# Nanobody swaps against a DUF5615 domain-containing protein

The target was a DUF5615 domain-containing protein from a Chloroflexota bacterium.

Target sequence: MNIFVDENVPLQIVALLRAEGYQVEYVMRQVEDRIILENAYKQRALLITSDKDFERLVLDERKPTAGILLLRVSRTIPIRDRAKILVDVLKHRKNELQGAFTTLTEAIIDIRRPLP

Starting nanobody, numbered sequentially along the chain: QVQLQESGGGLVQAGGSLRLSCAVSGSTSGIGLMDWYRQAPGKQRELVASLLDDGFTGYADSVKGRFTITRDNAKNTVYLQMNSLKPEDTAVYYCHAEDLLRFRRGISPQYWGQGTQVTVSS

Computed backbone of the complex, before any changes:
Amino acid sequence: MNIFVDENVPLQIVALLRAEGYQVEYVMRQVEDRIILENAYKQRALLITSDKDFERLVLDERKPTAGILLLRVSRTIPIRDRAKILVDVLKHRKNELQGAFTTLTEAIIDIRRPLP
Amino acid sequence: QVQLQESGGGLVQAGGSLRLSCAVSGSTSGIGLMDWYRQAPGKQRELVASLLDDGFTGYADSVKGRFTITRDNAKNTVYLQMNSLKPEDTAVYYCHAEDLLRFRRGISPQYWGQGTQVTVSS
């Protein structure tokens, strides 16, 4: 699974994802969200982000995506535990993430798809 | 540009130790992350150890407690201390760096060394 991670995701999480064997590309936010989304789709990469603006691009404007995971796990949770929550979802729910807009907190996973 | 040069690989008996070095040169001010990866024959390249500027480290489960990544800022050199080596650690080891200040099309540049062979005999 290829993963794009934007600048809002802590670099420590990127390092821990890579230690779990994921191919992760760190994407700097100085490029427009539309271009980031397009590049992730070209690579068939899941985009992990804290930026809610991707919701509009995928759900309203129906831009193509291999999936977006909005990371909303509380910063009061230690970084290694936040990474463990994320890795658990990547391992056990990966088919549900494909092409979806997913919001992940420490308590819930909310998976949404654009209507046909 | 950033250049990475690995050294310290070789043949070692199981249970032995090696220290790999990665000399970093060029335009290094933007480097925020230094790693070691390895690739065994017929396998995909895998992360072994990661070191961030803030001192945070990450290790693959297969090497935890045996390998240690460190940095000497004065020498611009990153090290991988490998203890209690096993035949399964046999691989080409690659130094890797990521530039967090310079980006191409919104993606942080990544740099790779040429690799150094580590062979652990039983």
């Amino acid at each position: 699974m290829n993963i794009f991670v934007d600048e809002n995701v802590p670099l420590q999480i990127v390092a821990l994802l890579r230690a779990e064997g994921y191919q992760v590309e760190y994407v700097m936010r100085q490029v427009e969200d539309r271009i980031i989304l397009e590049n992730a789709y070209k690579q068939r990469a899941l985009l992990i982000t804290s930026d809610k603006d991707f919701e509009r691009l995928v759900l309203d404007e129906r831009k193509p995506t291999a999936g977006i995971l909005l990371l909303r796990v509380s910063r009061t949770i230690p970084i290694r535990d936040r990474a463990k929550i994320l890795v658990d979802v990547l391992k056990h729910r990966k088919n549900e993430l494909q092409g979806a807009f997913t919001t992940l907190t420490e308590a819930i996973i909310d998976i949404r798809r654009p209507l046909p | 540009q950033v250049q990475l040069q690995e050294s310290g690989g070789g043949l070692v008996q199981a249970g032995g130790s090696l220290r790999l070095s990665c000399a970093v040169s060029g335009s290094t001010s933007g480097i925020g992350l230094m790693d070691w990866y390895r690739q065994a024959p017929g396998k995909q390249r895998e992360l072994v150890a990661s070191l961030l500027d803030d001192g945070f480290t990450g290790y693959a489960d297969s090497v935890k407690g045996r390998f240690t990544i460190t940095r000497d800022n004065a020498k611009n050199t990153v090290y991988l201390q490998m203890n209690s080596l096993k035949p399964e650690d046999t691989a080409v080891y690659y130094c890797h760096a990521e530039d967090l200040l310079r980006f191409r099309r919104g993606i942080s540049p990544q740099y790779w060394g040429q690799g150094t062979q580590v062979t652990v005999s039983s």

All structures and effects on binding were computed, not measured, and may be mistaken.

## Round 1

Aspartate in place of Glu98 and glutamate in place of Gly106, both in the nanobody's CDR3, reduced predicted binding. Asp98 kept the salt bridge to target Arg18. Glu106 reached target Val31 and Asn39 and formed a backbone hydrogen bond with Met28, which glycine had only grazed. These added contacts did not explain the decline. The starting design remained the incumbent.

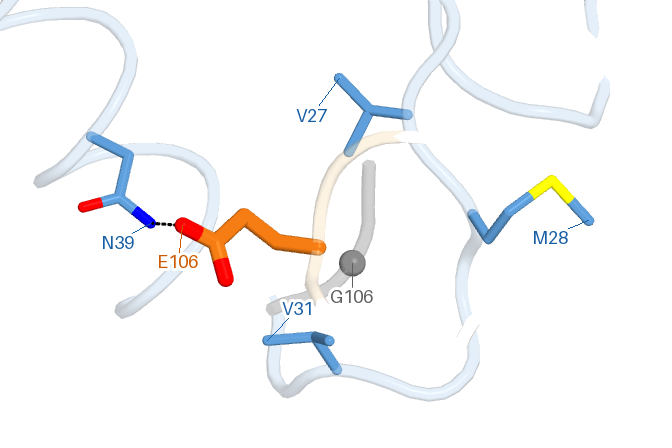
Glutamate in place of Gly106 near target Met28, Val31 and Asn39, with the old residue gray, the new one orange and the target blue. Dashes in these pictures mark polar contacts in a single prediction; the discussion ignores those that don't recur across predictions.

## Round 2

With histidine in place of Asp54 in CDR2, the design came out far behind in the prediction. Aspartate had hydrogen-bonded to target Gln12, whereas histidine found no lasting partner. A compact carboxylate probably suited the glutamine amide better than a ring did.

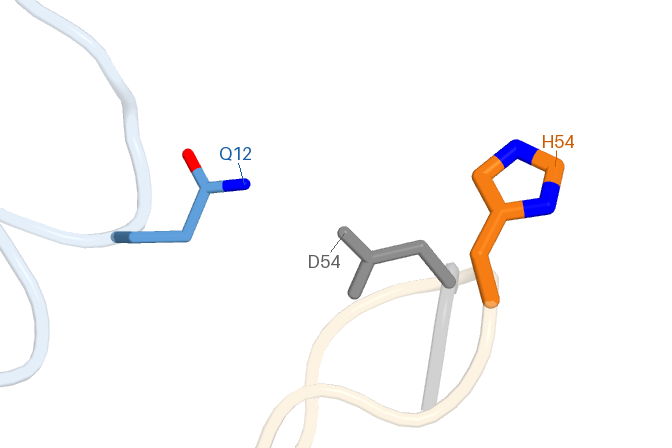
Histidine in place of Asp54, beside target Gln12.

## Round 3

Glutamine in place of both Phe56 in CDR2 and Phe103 in CDR3 sharply reduced predicted binding. Phe56 had rested against target Gln12, Leu16, Ile79 and Arg80, and Phe103 against target Met28. The variant could not be placed reliably on the target. Lost hydrophobic packing was a plausible cause, though the two swaps were not separated.

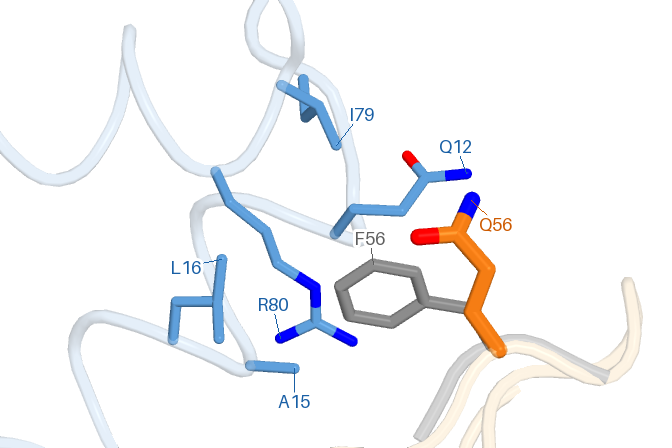
Glutamine in place of Phe56, overlaid on the earlier pose near target Gln12, Leu16, Ile79 and Arg80.

## Round 4

Serine in place of Leu101 and arginine in place of Gln110, both in CDR3, improved predicted binding. Neither original residue had engaged the target consistently. Arg110 formed a salt bridge with target Glu25, despite the nearby positive charge of target Arg18. Ser101 brushed target Met28, and the binder's Arg102 gained a backbone hydrogen bond to target Gln30. The charge pair may have helped, but neither swap was tested alone. Both entered the incumbent.

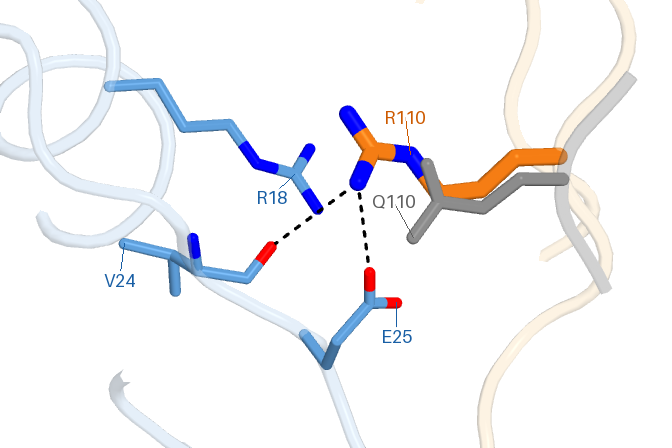
Arginine in place of Gln110, with target Arg18, Val24 and Glu25.

## Round 5

A variant with arginine in place of both Leu52 in CDR2 and Gly106 in CDR3 fell far behind in the prediction. In the incumbent, Leu52 lay against target Leu11 and Gln12, and Gly106 now shared a backbone hydrogen bond with target Met28. No dependable arrangement of the complex emerged, suggesting that at least one site could not accommodate a long, charged side chain.

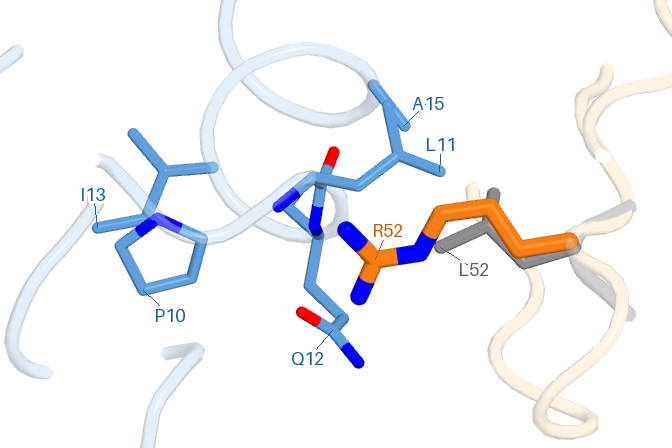
Arginine in place of Leu52, overlaid on the earlier pose near target Leu11, Gln12 and Ala15.

## Round 6

Alanine in place of Gly58 in CDR2 came out ahead in the prediction. Glycine had scarcely reached target Leu16, while alanine nestled against both Ala15 and Leu16, its methyl group probably filling a small hydrophobic gap on that helix. Elsewhere in the binder, Leu100 gained contact with target Met28, and Arg102 lost its bond to target Gln30. Ala58 was carried forward.

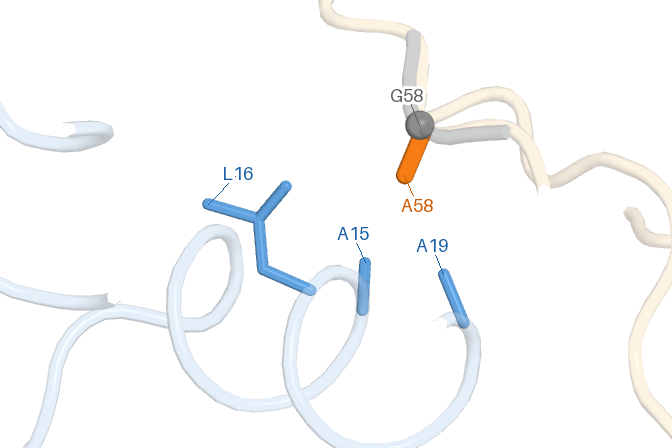
Alanine in place of Gly58, with target Ala15, Leu16 and Ala19.

## Round 7

Isoleucine in place of Phe56 in CDR2, together with glutamate in place of His96 in CDR3, greatly reduced predicted binding. Ile56 still met target Gln12 but no longer Leu16, Ile79 or Arg80, and Glu96 lost histidine's faint contact with target Arg18. Hydrophobicity without the ring's reach may have been insufficient at position 56, although Glu96 could also have contributed.

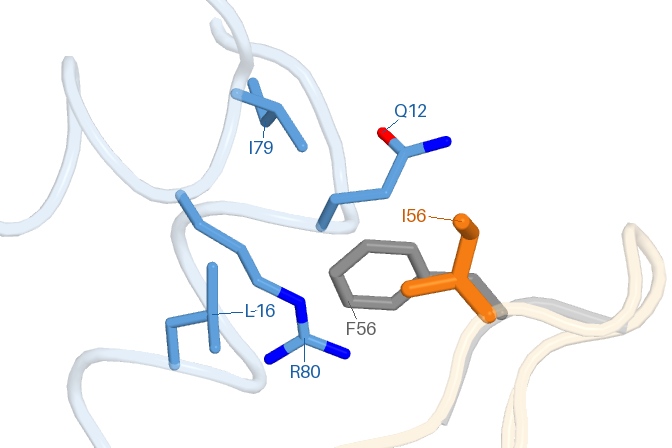
Isoleucine in place of Phe56, with target Gln12, Leu16, Ile79 and Arg80.

## Round 8

With valine in place of Asp35 in CDR1 and aspartate in place of Ser50 in CDR2, predicted binding was reduced. Val35 gave up a marginal contact with target Arg18, while Asp50 pressed against target Ala15, which serine had only skimmed. The binder also lost packing between its Leu33 and target Leu11, and between its Leu100 and target Tyr26 and Met28. Setting a charge against a nonpolar surface may have disturbed the fit.

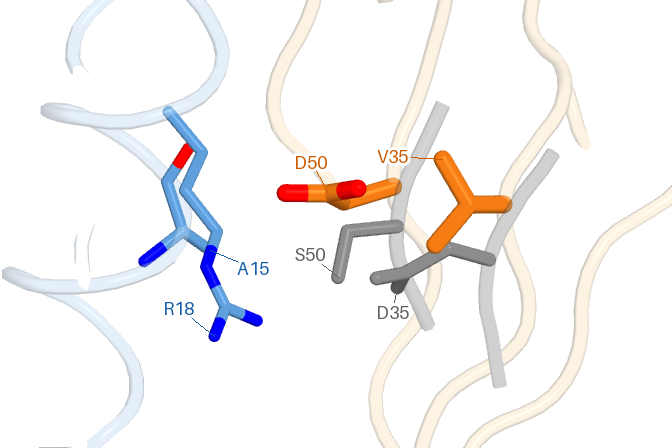
Aspartate in place of Ser50 and valine in place of Asp35, with target Ala15 and Arg18.

## Round 9

Isoleucine in place of Thr57 in CDR2 and tyrosine in place of Phe103 in CDR3 left predicted binding essentially unchanged. Position 57 kept its hydrogen bond to target Arg80, presumably because it ran through the backbone. Phe103 no longer had a stable target contact in the incumbent, and tyrosine merely grazed target Gln30. Neither swap was retained.

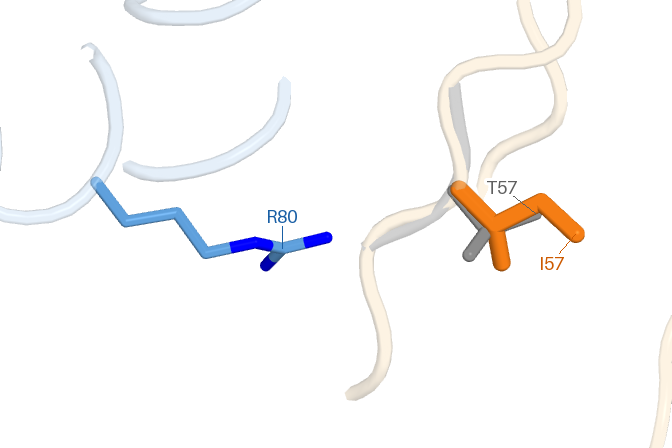
Isoleucine in place of Thr57, beside target Arg80.

## Round 10

Phenylalanine in place of Leu33 in CDR1 and arginine in place of Ser50 in CDR2 put the design far behind in the prediction. Leu33 had leaned on target Leu11, with Ser50 just reaching target Ala15. The variant's position on the target was uncertain, perhaps because the larger side chains crowded this helix.

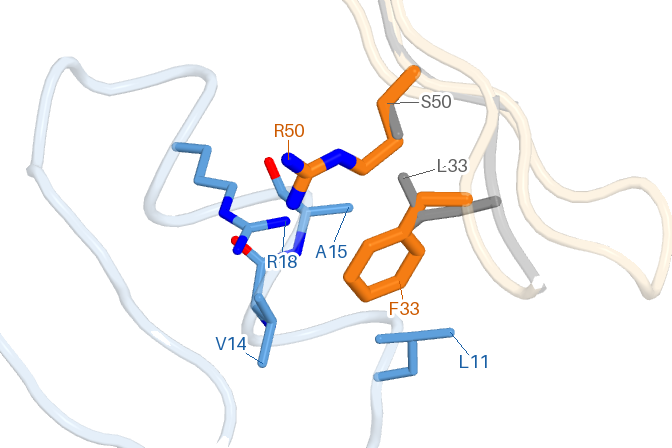
Phenylalanine in place of Leu33 and arginine in place of Ser50, overlaid on the earlier pose near target Leu11, Ala15 and Arg18.

## Round 11

Glutamate in place of Phe56 in CDR2 strongly reduced predicted binding. It made only glancing contact with target Gln12 and Arg80, lost Leu16 and Ile79, and formed no salt bridge. Alongside the glutamine and isoleucine variants, this single swap suggested that the patch favored a broad aromatic surface.

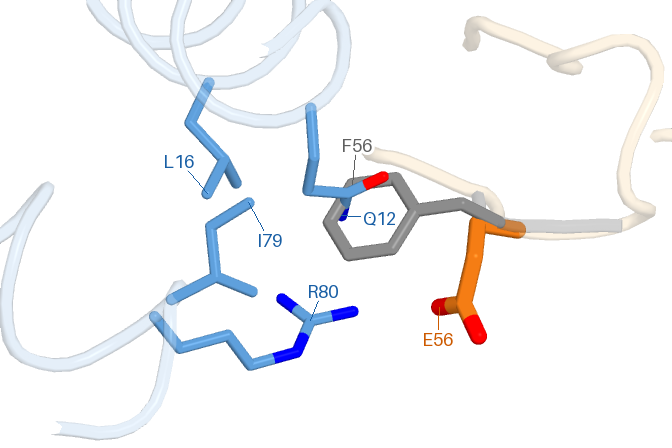
Glutamate in place of Phe56, with target Gln12, Leu16, Ile79 and Arg80.

## Round 12

With proline in place of Phe103 and alanine in place of Pro109, both in CDR3, predicted binding improved. Pro103 settled against target Met28 and Gln30, where phenylalanine had lacked a steady partner. Position 109 had no persistent contact before or after. Because proline restricts the backbone, either swap could have reshaped the loop favorably. Both joined the incumbent.

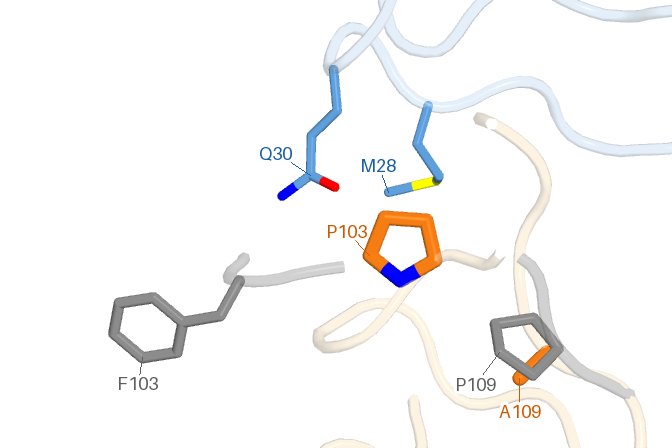
Proline in place of Phe103 and alanine in place of Pro109, with target Met28 and Gln30 and the old binder overlaid on the new pose.

## Round 13

Isoleucine in place of Gly32 in CDR1 and tryptophan in place of Leu52 in CDR2 came out far behind in the prediction. Ile32 lost glycine's light touch on target Leu11, and Trp52 kept target Leu11 but traded Gln12 for Ala15. The binder's Leu33 and Ala58 lost their packing against target Leu11 and Leu16, respectively, suggesting that added bulk had displaced neighboring residues.

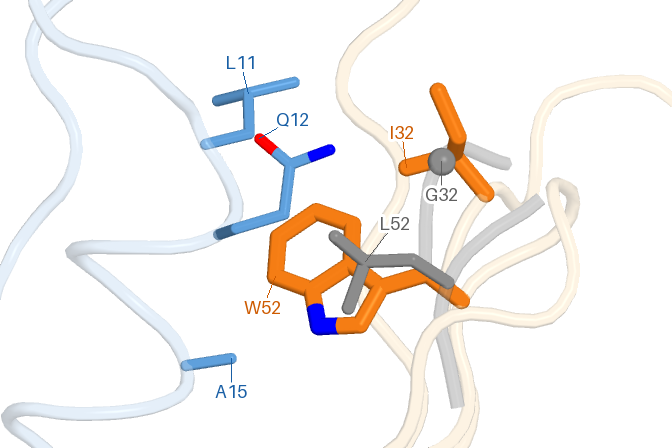
Tryptophan in place of Leu52 and isoleucine in place of Gly32, with target Leu11, Gln12 and Ala15.

## Round 14

Methionine in place of Glu98 in CDR3 finished about level in the prediction. The salt bridge to target Arg18 gave way to packing against target Tyr26. The binder's Ser108 also packed against that tyrosine, and its Arg105 gained a backbone hydrogen bond to target Asn39. These gains may have offset the lost charge pair. The incumbent kept Glu98.

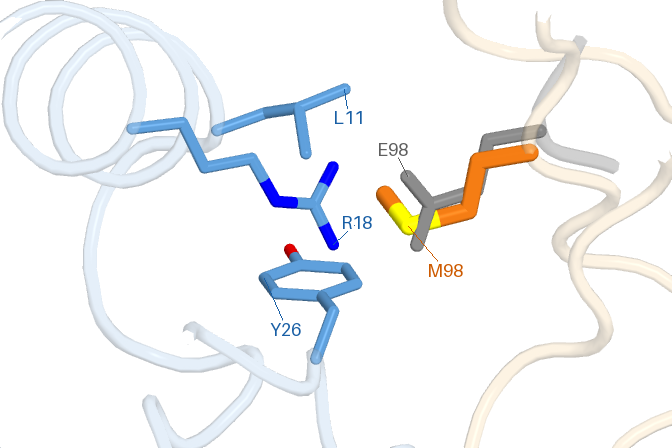
Methionine in place of Glu98, with target Leu11, Arg18 and Tyr26.

## Round 15

With tyrosine in place of Asp35 in CDR1 and proline in place of Gly106 in CDR3, predicted binding was greatly reduced. Tyr35 added a hydrogen bond to target Arg18, and Pro106 preserved the backbone bond with target Met28. However, the binder's Pro103 lost its contacts with target Met28 and Gln30, and its Ser108 lost a hydrogen bond to the backbone of target Tyr26. Either proline's rigidity or tyrosine's bulk might have shifted the loop.

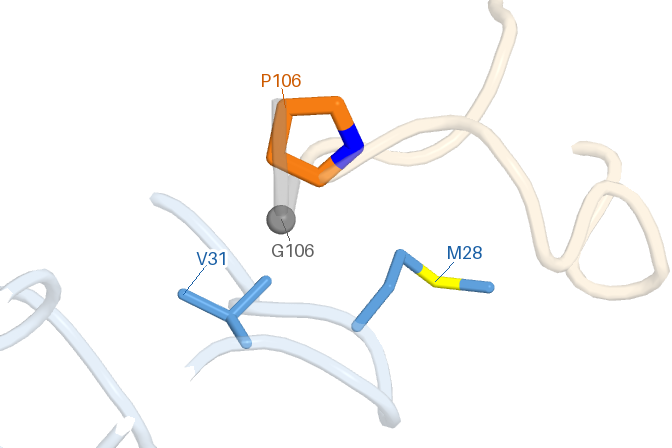
Proline in place of Gly106, with target Met28 and Val31.

## Round 16

Glutamine in place of Leu33 in CDR1 and tryptophan in place of Ser50 in CDR2 left the variant far behind in the prediction. The original residues had faced target Leu11 and Ala15, respectively, but the new complex could not be modelled with confidence. Polarity at position 33, bulk at position 50, or both could have been responsible.

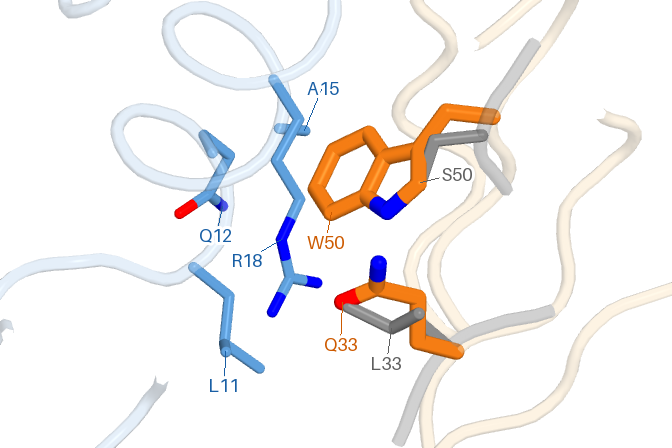
Tryptophan in place of Ser50 and glutamine in place of Leu33, with target Leu11, Gln12, Ala15 and Arg18.

## The final design and the target's preferences

The best design came from round 12 and stood far ahead of the start in predicted binding, with a confidently modelled interface. It carried the new residues Ala58, Ser101, Pro103, Ala109 and Arg110.

Final nanobody: QVQLQESGGGLVQAGGSLRLSCAVSGSTSGIGLMDWYRQAPGKQRELVASLLDDGFTAYADSVKGRFTITRDNAKNTVYLQMNSLKPEDTAVYYCHAEDLSRPRRGISARYWGQGTQVTVSS

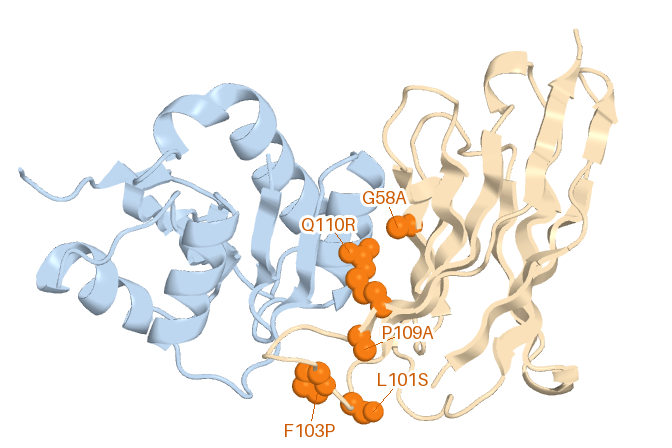
The final complex, with the target pale blue, the binder pale orange and side chains that differ from the start as orange spheres.

Along the target helix bearing Leu11, Ala15 and Leu16, the predictions favored closely fitted nonpolar side chains: leucines at binder positions 33 and 52, an aromatic ring at 56 and alanine at 58. The binder's Asp54 supplied a hydrogen bond to target Gln12, and its framework Leu47, never varied, covered target Arg18 and Ala19. Single swaps gave the clearest support to Asp54, Phe56 and Ala58.

Along the target's strand and adjoining loop, the favored CDR3 offered nonpolar packing through Leu100 and Pro103, backbone hydrogen bonds through Gly106 and Ser108, and a positive charge at 110 for target Glu25. Binder position 98 accepted glutamate or methionine. The predictions disfavored replacing Asp54 with histidine or removing the ring at 56. On the less certain evidence of paired swaps, they also argued against bulk or charge at 50 and 52, a larger or polar residue at 33, and replacing Gly106.